Designing a nanobody against a DUF1934 protein

A phenylalanine on one strand of the target, a DUF1934 domain-containing protein from Bacillus thermotolerans, meets side chains from both CDR1 and CDR3 of the starting nanobody. Around it lie valines, isoleucines and polar loop residues. Every structure and binding outcome here comes from computation, and nothing has been measured.

Target sequence: MMLSGKFYEQGQLYVLEYEERQEEGSIHTTIEFSKDRAAISRSGAVNINLPFHREEALGGAFTTPQGSVPITTETKKLSHSHTYGESTLKGTFQIDYSLHVQEQTVGKYSLEIQFNEK

Starting nanobody: QVQLQESGGGLVQAGGSLRLTCALSERTGITLALGWFRQPPGKEREFVASLFLNDGKIHYTDSVKGRFTISRDNAENTLYLQMNSLKTEDTAVYYCAALILRRGRDASFEIYWGQGTQVTVSS

Modelled complex:
Amino acid sequence: MMLSGKFYEQGQLYVLEYEERQEEGSIHTTIEFSKDRAAISRSGAVNINLPFHREEALGGAFTTPQGSVPITTETKKLSHSHTYGESTLKGTFQIDYSLHVQEQTVGKYSLEIQFNEK
Amino acid sequence: QVQLQESGGGLVQAGGSLRLTCALSERTGITLALGWFRQPPGKEREFVASLFLNDGKIHYTDSVKGRFTISRDNAENTLYLQMNSLKTEDTAVYYCAALILRRGRDASFEIYWGQGTQVTVSS
């Protein structure tokens, strides 16, 4: 899948932003990352905030107007790189993780994004 | 694919009771929350009740507190809404909804809706 988005720096974090269209409307995704950390935030019909650390489990949540469900993230792999060439930005972001609710694994996921400036 | 089918609607006099049933078929993920919404004539769909499966918390909109009870039967994969002391303003199409965490390459949280069942409360 190819999407248009943004890549920029904010403090000591790198940020990827993009939108995806689904049946219930657009989902806006923000991925922040640094050496040992990342965060995935999505906003749409439900909102989700997933923090990640290379070596420790962290607490996130998904949120509806009627309430929030705490989620624990466990990072299995976090890998990212990017280069600023004279003419193009090019990079990758990859994260393998599991989600836990009340200490039970509810899903295992692998996200890979290749991004470039044209 | 998650499919939701409501039943139990109908015509009832004010002060009466109805029990709505929502059957969930085919699960392709983890159900995180279940709920009921309604759409009164000429109005937007509005929240009625929800049940969060992670901790069992139940929420109601103020206008139905004490009159409506949400519950489920996990063995039959069925969600219920017991509606007592019905009022004419409860007239609406009632929808069940499920919040699903789908399996896949990336975490996906989706809301699935039923087709709706008409509840009409006459004075």

Residues are numbered sequentially along each chain, without an antibody numbering scheme. Substitutions are always in the nanobody. Each candidate is built from, and compared with, the best design so far, called the reference.

1. In CDR2, F52 rests against target Q66 and V69, while D55 grazes target Q102. What is the expected effect of F52L with D55G? Binding is expected to diminish, and the pair is dropped. The candidate has no reliable pose. Leucine offers less surface than an aromatic ring, and glycine can loosen a loop, but either substitution could be responsible.

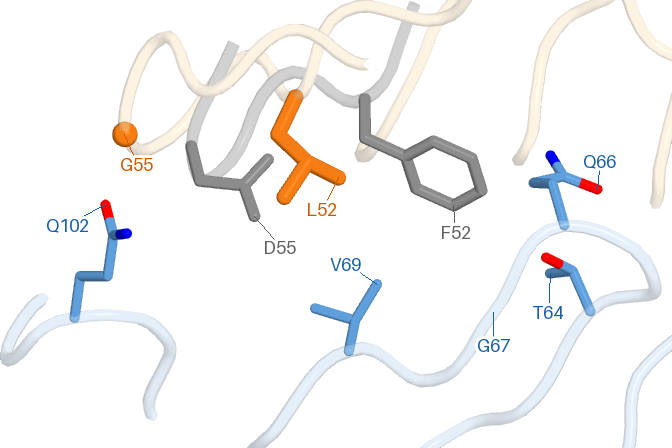
F52L and D55G near target Q66, V69 and Q102, with old side chains in gray, new ones in orange and target residues in blue. Dashes in these pictures mark polar contacts in a single prediction; the discussion ignores those that don't recur across predictions.

2. I30 in CDR1 leans on target V106. Would swapping in I30E be an upgrade? No, it is a predicted downgrade. No trustworthy complex emerges, plausibly because a carboxylate gives up favorable hydration beside a valine and gets no polar partner in return.

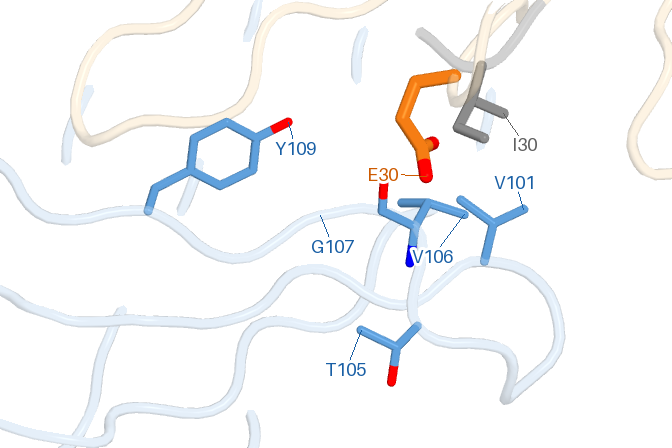
I30E, overlaid on the reference pose, near target V101, V106 and Y109.

3. G104 in CDR3 only brushes target K108 and Y109. Does G104I bring stronger binding than the reference? No, predicted binding weakens, and the nanobody's placement becomes uncertain. A branched side chain may not fit here, or the loop may need a backbone shape that glycine adopts more easily.

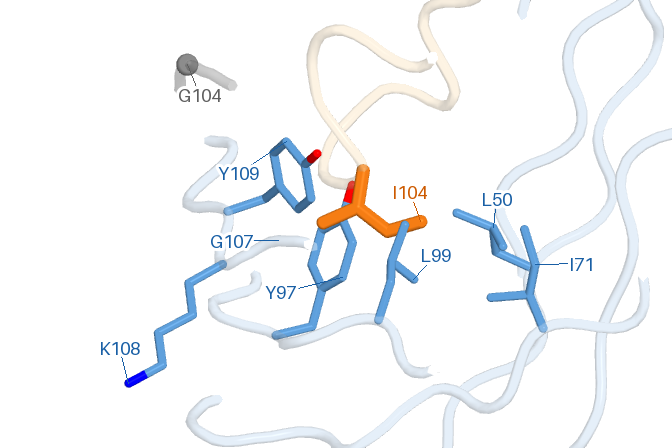
G104I, overlaid on the reference pose, near target Y97, K108 and Y109.

4. L32 in CDR1 touches the central phenylalanine, target F62. What is the verdict on L32E? It is unfavorable, with weaker modelled binding and no dependable pose. The likely cost is putting a negative charge where hydrocarbon has been covering an aromatic ring.

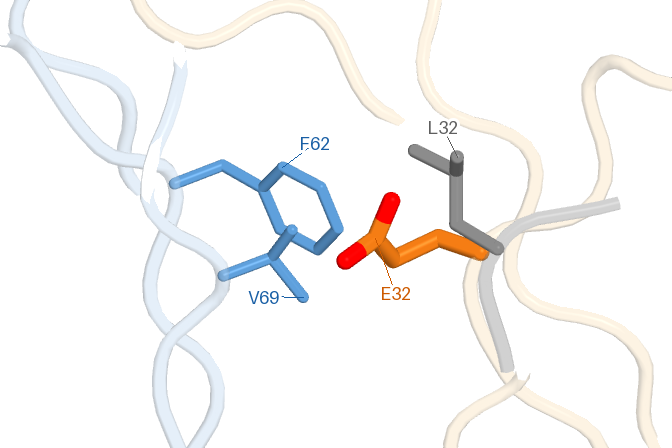
L32E, overlaid on the reference pose, beside target F62 and V69.

5. R102 in CDR3 makes a backbone hydrogen bond to target Y109. Is it true that R102V would impair recognition? No, predicted recognition stays about steady, and the reference is retained. V102 makes only glancing contact with that tyrosine. The arginine side chain seems to contribute little, as fits a residue that binds through its backbone.

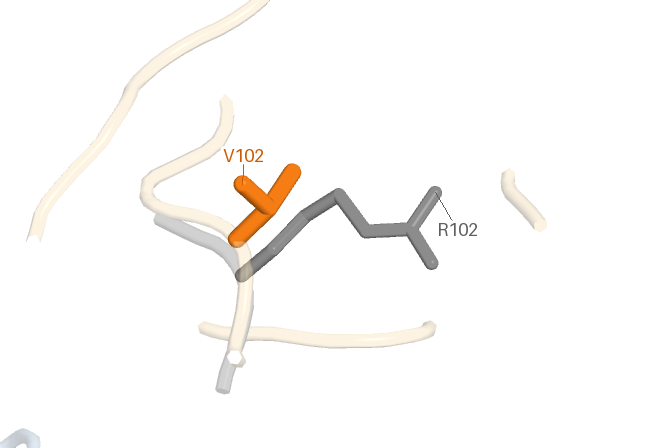
R102V, with no target residue close enough to be drawn.

6. L99 in CDR3 lies against target F62. Which way does affinity move with L99V? Predicted affinity moves upward, and this candidate becomes the reference. V99 keeps the contact, and nanobody I111 gains one with target A45. The shorter side chain may let CDR3 settle more closely while staying nonpolar.

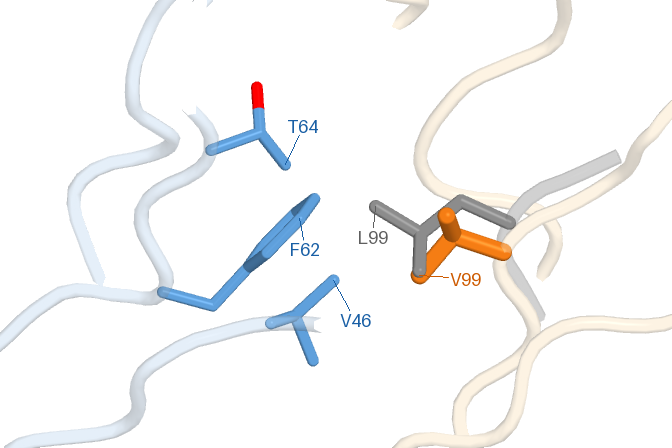
L99V near target V46, F62 and T64.

7. N54 in CDR2 touches target V69 and makes a backbone hydrogen bond to target Q102. What should N54S do to binding? It is expected to diminish binding sharply, and no convincing pose remains. Serine may be too short to cover the valine and support this part of the loop.

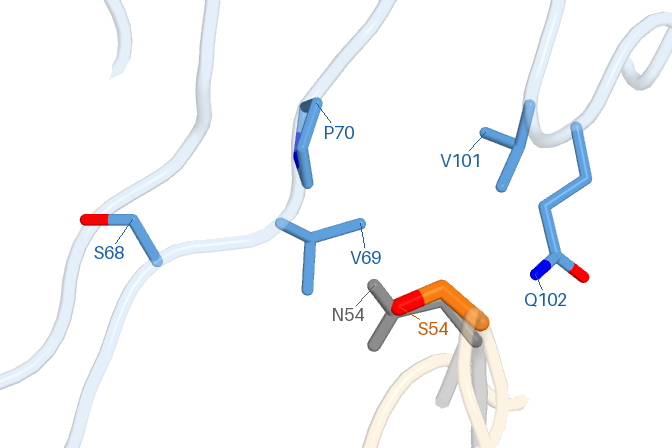
N54S near target V69, P70 and Q102.

8. F52 now lies along target Q66, G67 and V69. Suppose F52Y is swapped in: is that an upgrade? No, it is a large predicted downgrade, without a well-defined complex. Tyrosine adds only a hydroxyl, which suggests that the ring's tip has no spare room or no suitable hydrogen-bond partner.

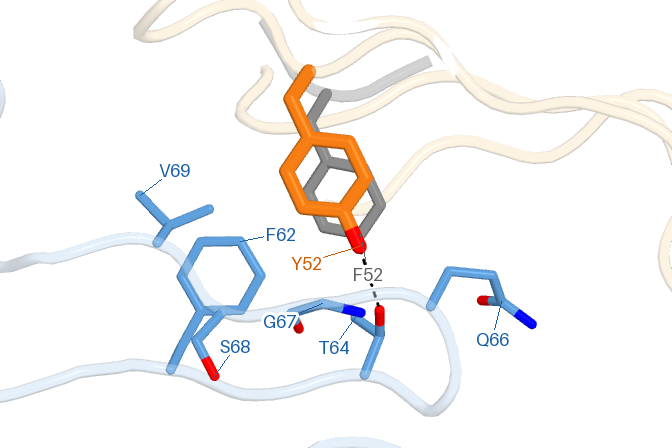
F52Y near target Q66, G67, S68 and V69.

9. L32 meets target F62, and L101 in CDR3 meets target L99, V106 and Y109. Does L32F with L101Q strengthen binding? No, computed binding weakens greatly, and the pose cannot be trusted. Phenylalanine could crowd one hydrophobic contact and glutamine could make the other too polar, but their effects cannot be separated.

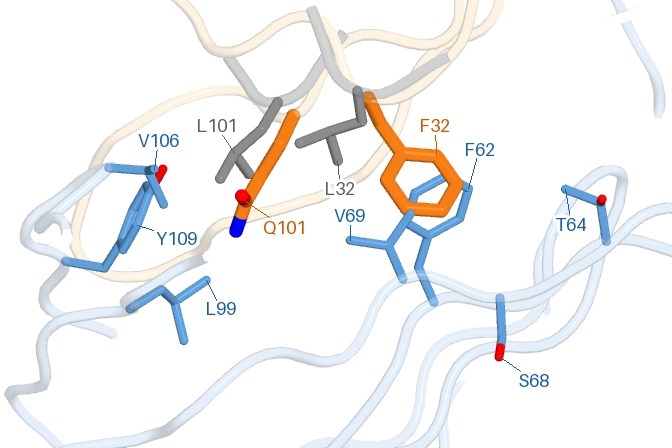
L32F and L101Q, overlaid on the reference pose, near target F62, L99, V106 and Y109.

10. With L32 still against target F62, what is the verdict on L32Y alone? It is strongly unfavorable for predicted binding, again leaving no credible pose. Taken with the glutamate and phenylalanine candidates, this suggests a space suited to a nonpolar side chain of about leucine's size.

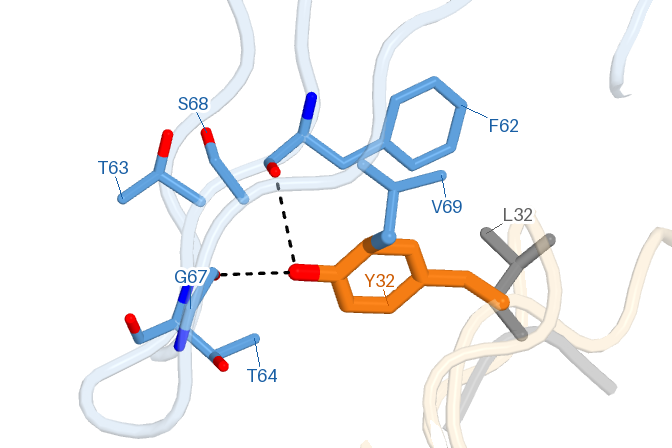
L32Y near target F62, T64 and V69.

11. I30 still contacts target V106. Is it true that I30Y would impair recognition? No, recognition is predicted to improve, and Y30 is carried forward. It spans target V101 and V106, although nanobody A107 loses its backbone hydrogen bond to target R42. A broad ring probably covers the two valines in a way that neither isoleucine nor charged glutamate can.

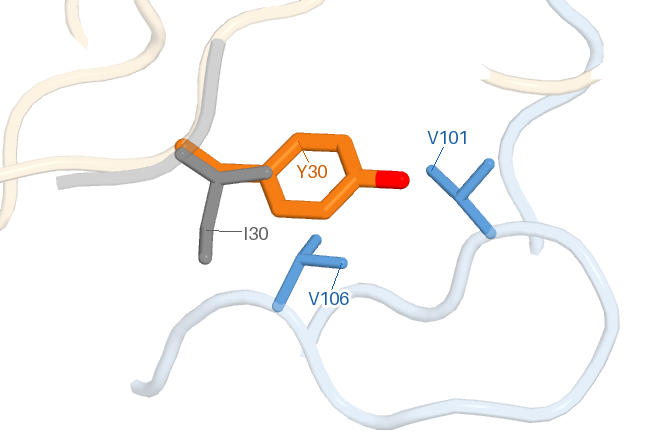
I30Y beside target V101 and V106.

12. N54 contacts target V69 and Q102, while D106 in CDR3 forms a salt bridge with target R42 and touches target L111. Where does affinity go with N54H and D106E together? It goes up in the prediction, and both join the reference. H54 keeps the valine contact and backbone hydrogen bond while adding packing against target V101 and Q102. E106 keeps the aspartate's contacts and hydrogen-bonds to target Y18, though it approaches the like charge of target E20. Elsewhere, the bond from nanobody A107 to target R42 returns, and several hydrophobic contacts shift, with nanobody V99 leaving target F62. Greater reach may help at either position, but neither can claim the gain alone.

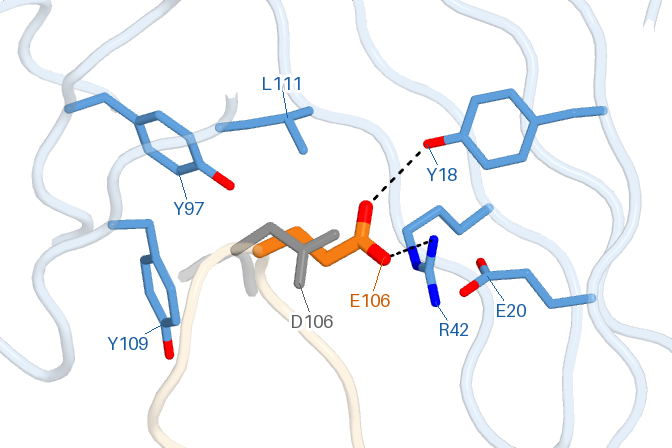
D106E near target Y18, E20, R42 and L111.

13. F52 contacts target T64, Q66 and V69, and R102 still bonds through its backbone to target Y109. What is the expected effect of F52K with R102K? Binding is expected to diminish, so the reference stands. K102 preserves its bond, whereas K52 trades the ring's contacts for target G67 and a hydrogen bond to the backbone of target S68. Target Q66 loses nanobody F47 and H59 and meets nanobody A33 and F37 instead. This rearrangement makes F52K the likelier cause, though it is not tested alone.

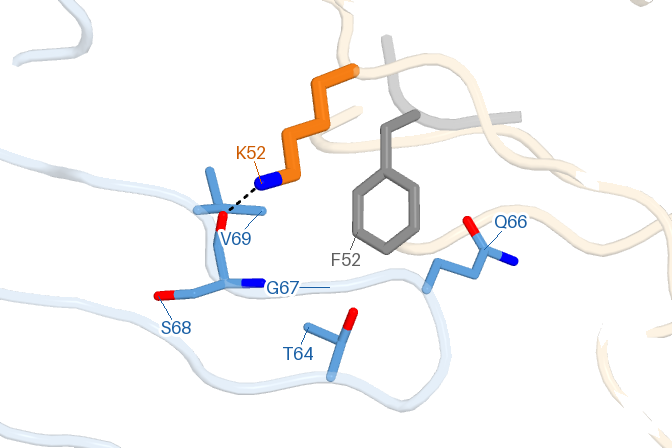
F52K near target Q66, G67, S68 and V69.

14. F52 covers target T64, Q66 and V69, and G104 lightly touches target K108 and Y109. Would F52A with G104A be an upgrade? No, the pair is a steep predicted downgrade, with no secure placement on the target. Removing the ring may leave a gap, and adding a methyl may strain CDR3. Their shares of the loss are unknown.

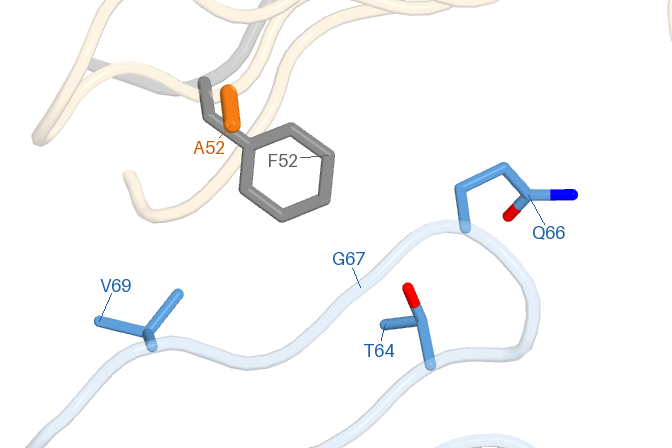
F52A near target T64, Q66, G67 and V69.

15. A33 in CDR1 has no consistent contact with the target. Does A33V bring stronger binding? Yes, predicted binding strengthens, and V33 enters the reference. It just reaches target F62 and V69. Nanobody V99 regains target F62, F52 exchanges target T64 for S68, H54 exchanges target V101 for P70, and E106 loses its bond to target Y18. With so little direct contact, the valine may work by filling space and adjusting its neighbors.

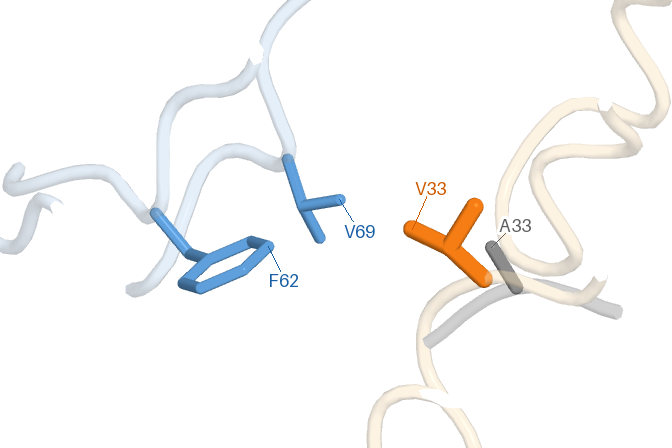
A33V beside target F62 and V69.

16. F52 now runs along target Q66, G67, S68 and V69. What is the verdict on F52Q? It is very unfavorable, with much weaker modelled binding. Q52 only skims the last three, and nanobody L32 loses target V69, although nanobody L101 gains target L99. A flexible amide apparently cannot replace the flat, nonpolar ring, in keeping with every other substitution tried here.

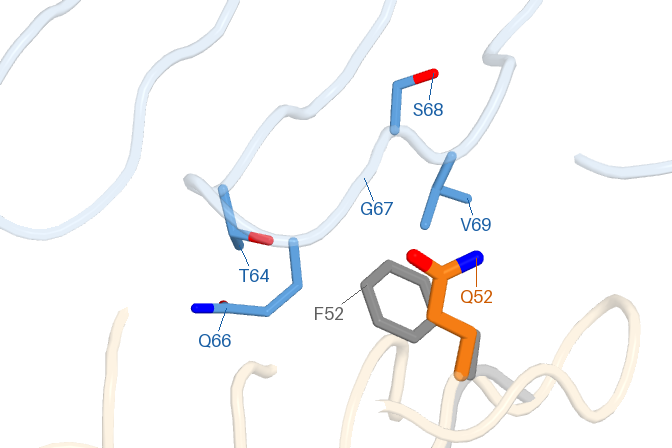
F52Q near target Q66, G67, S68 and V69.

17. T31 in CDR1 makes no lasting target contact. Is it true that T31I would impair recognition? Yes, recognition is predicted to suffer, and threonine stays. I31 finds no steady contact either, while nanobody L32 loses target V69. A shift in the loop is possible, but the contacts do not establish a cause.

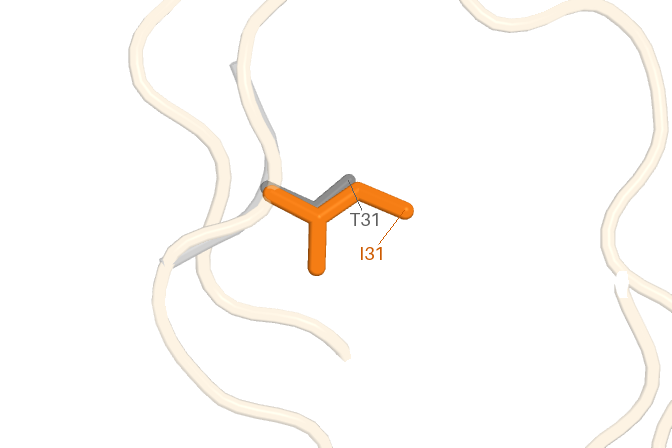
T31I, with no target residue near enough to be drawn.

The best design is candidate 15, carrying I30Y, A33V, N54H, L99V and D106E. Its modelled interface is confident, and its predicted binding is far better than that of the starting nanobody.

Final nanobody: QVQLQESGGGLVQAGGSLRLTCALSERTGYTLVLGWFRQPPGKEREFVASLFLHDGKIHYTDSVKGRFTISRDNAENTLYLQMNSLKTEDTAVYYCAAVILRRGREASFEIYWGQGTQVTVSS

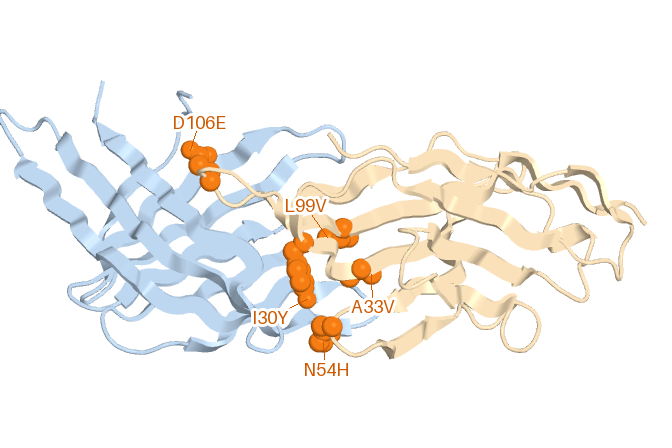
The final complex, with the target in pale blue, the nanobody in pale orange and side chains that differ from the start as orange spheres.

The predictions favor closely fitted nonpolar cover for target F62, supplied by nanobody L32 and V99, with V33 at the margin. Along target Q66 to V69 they favor phenylalanine at nanobody position 52, flanked by F47 and H59 against target Q66. Target V101 and V106 suit the broad ring of nanobody Y30. Nanobody H54 covers target V69 and P70 and bonds through its backbone to target Q102, though histidine is only tested together with E106, whose salt bridge is not among the final model's main contacts.

CDR3 supplies further hydrophobic contacts: L101 against target V106 and Y109, I111 against target V46, and F109 against target I48, F62, I71 and L99. None of these three is varied alone. Backbone hydrogen bonds from nanobody R102 and R105 reach target Y109 and S110, and position 102 tolerates valine. In the nanobody, the predictions argue against negative charge at 30 or 32, tyrosine at 32, serine at 54, isoleucine at 31 or 104, and every tested replacement of F52, even one that adds only a hydroxyl.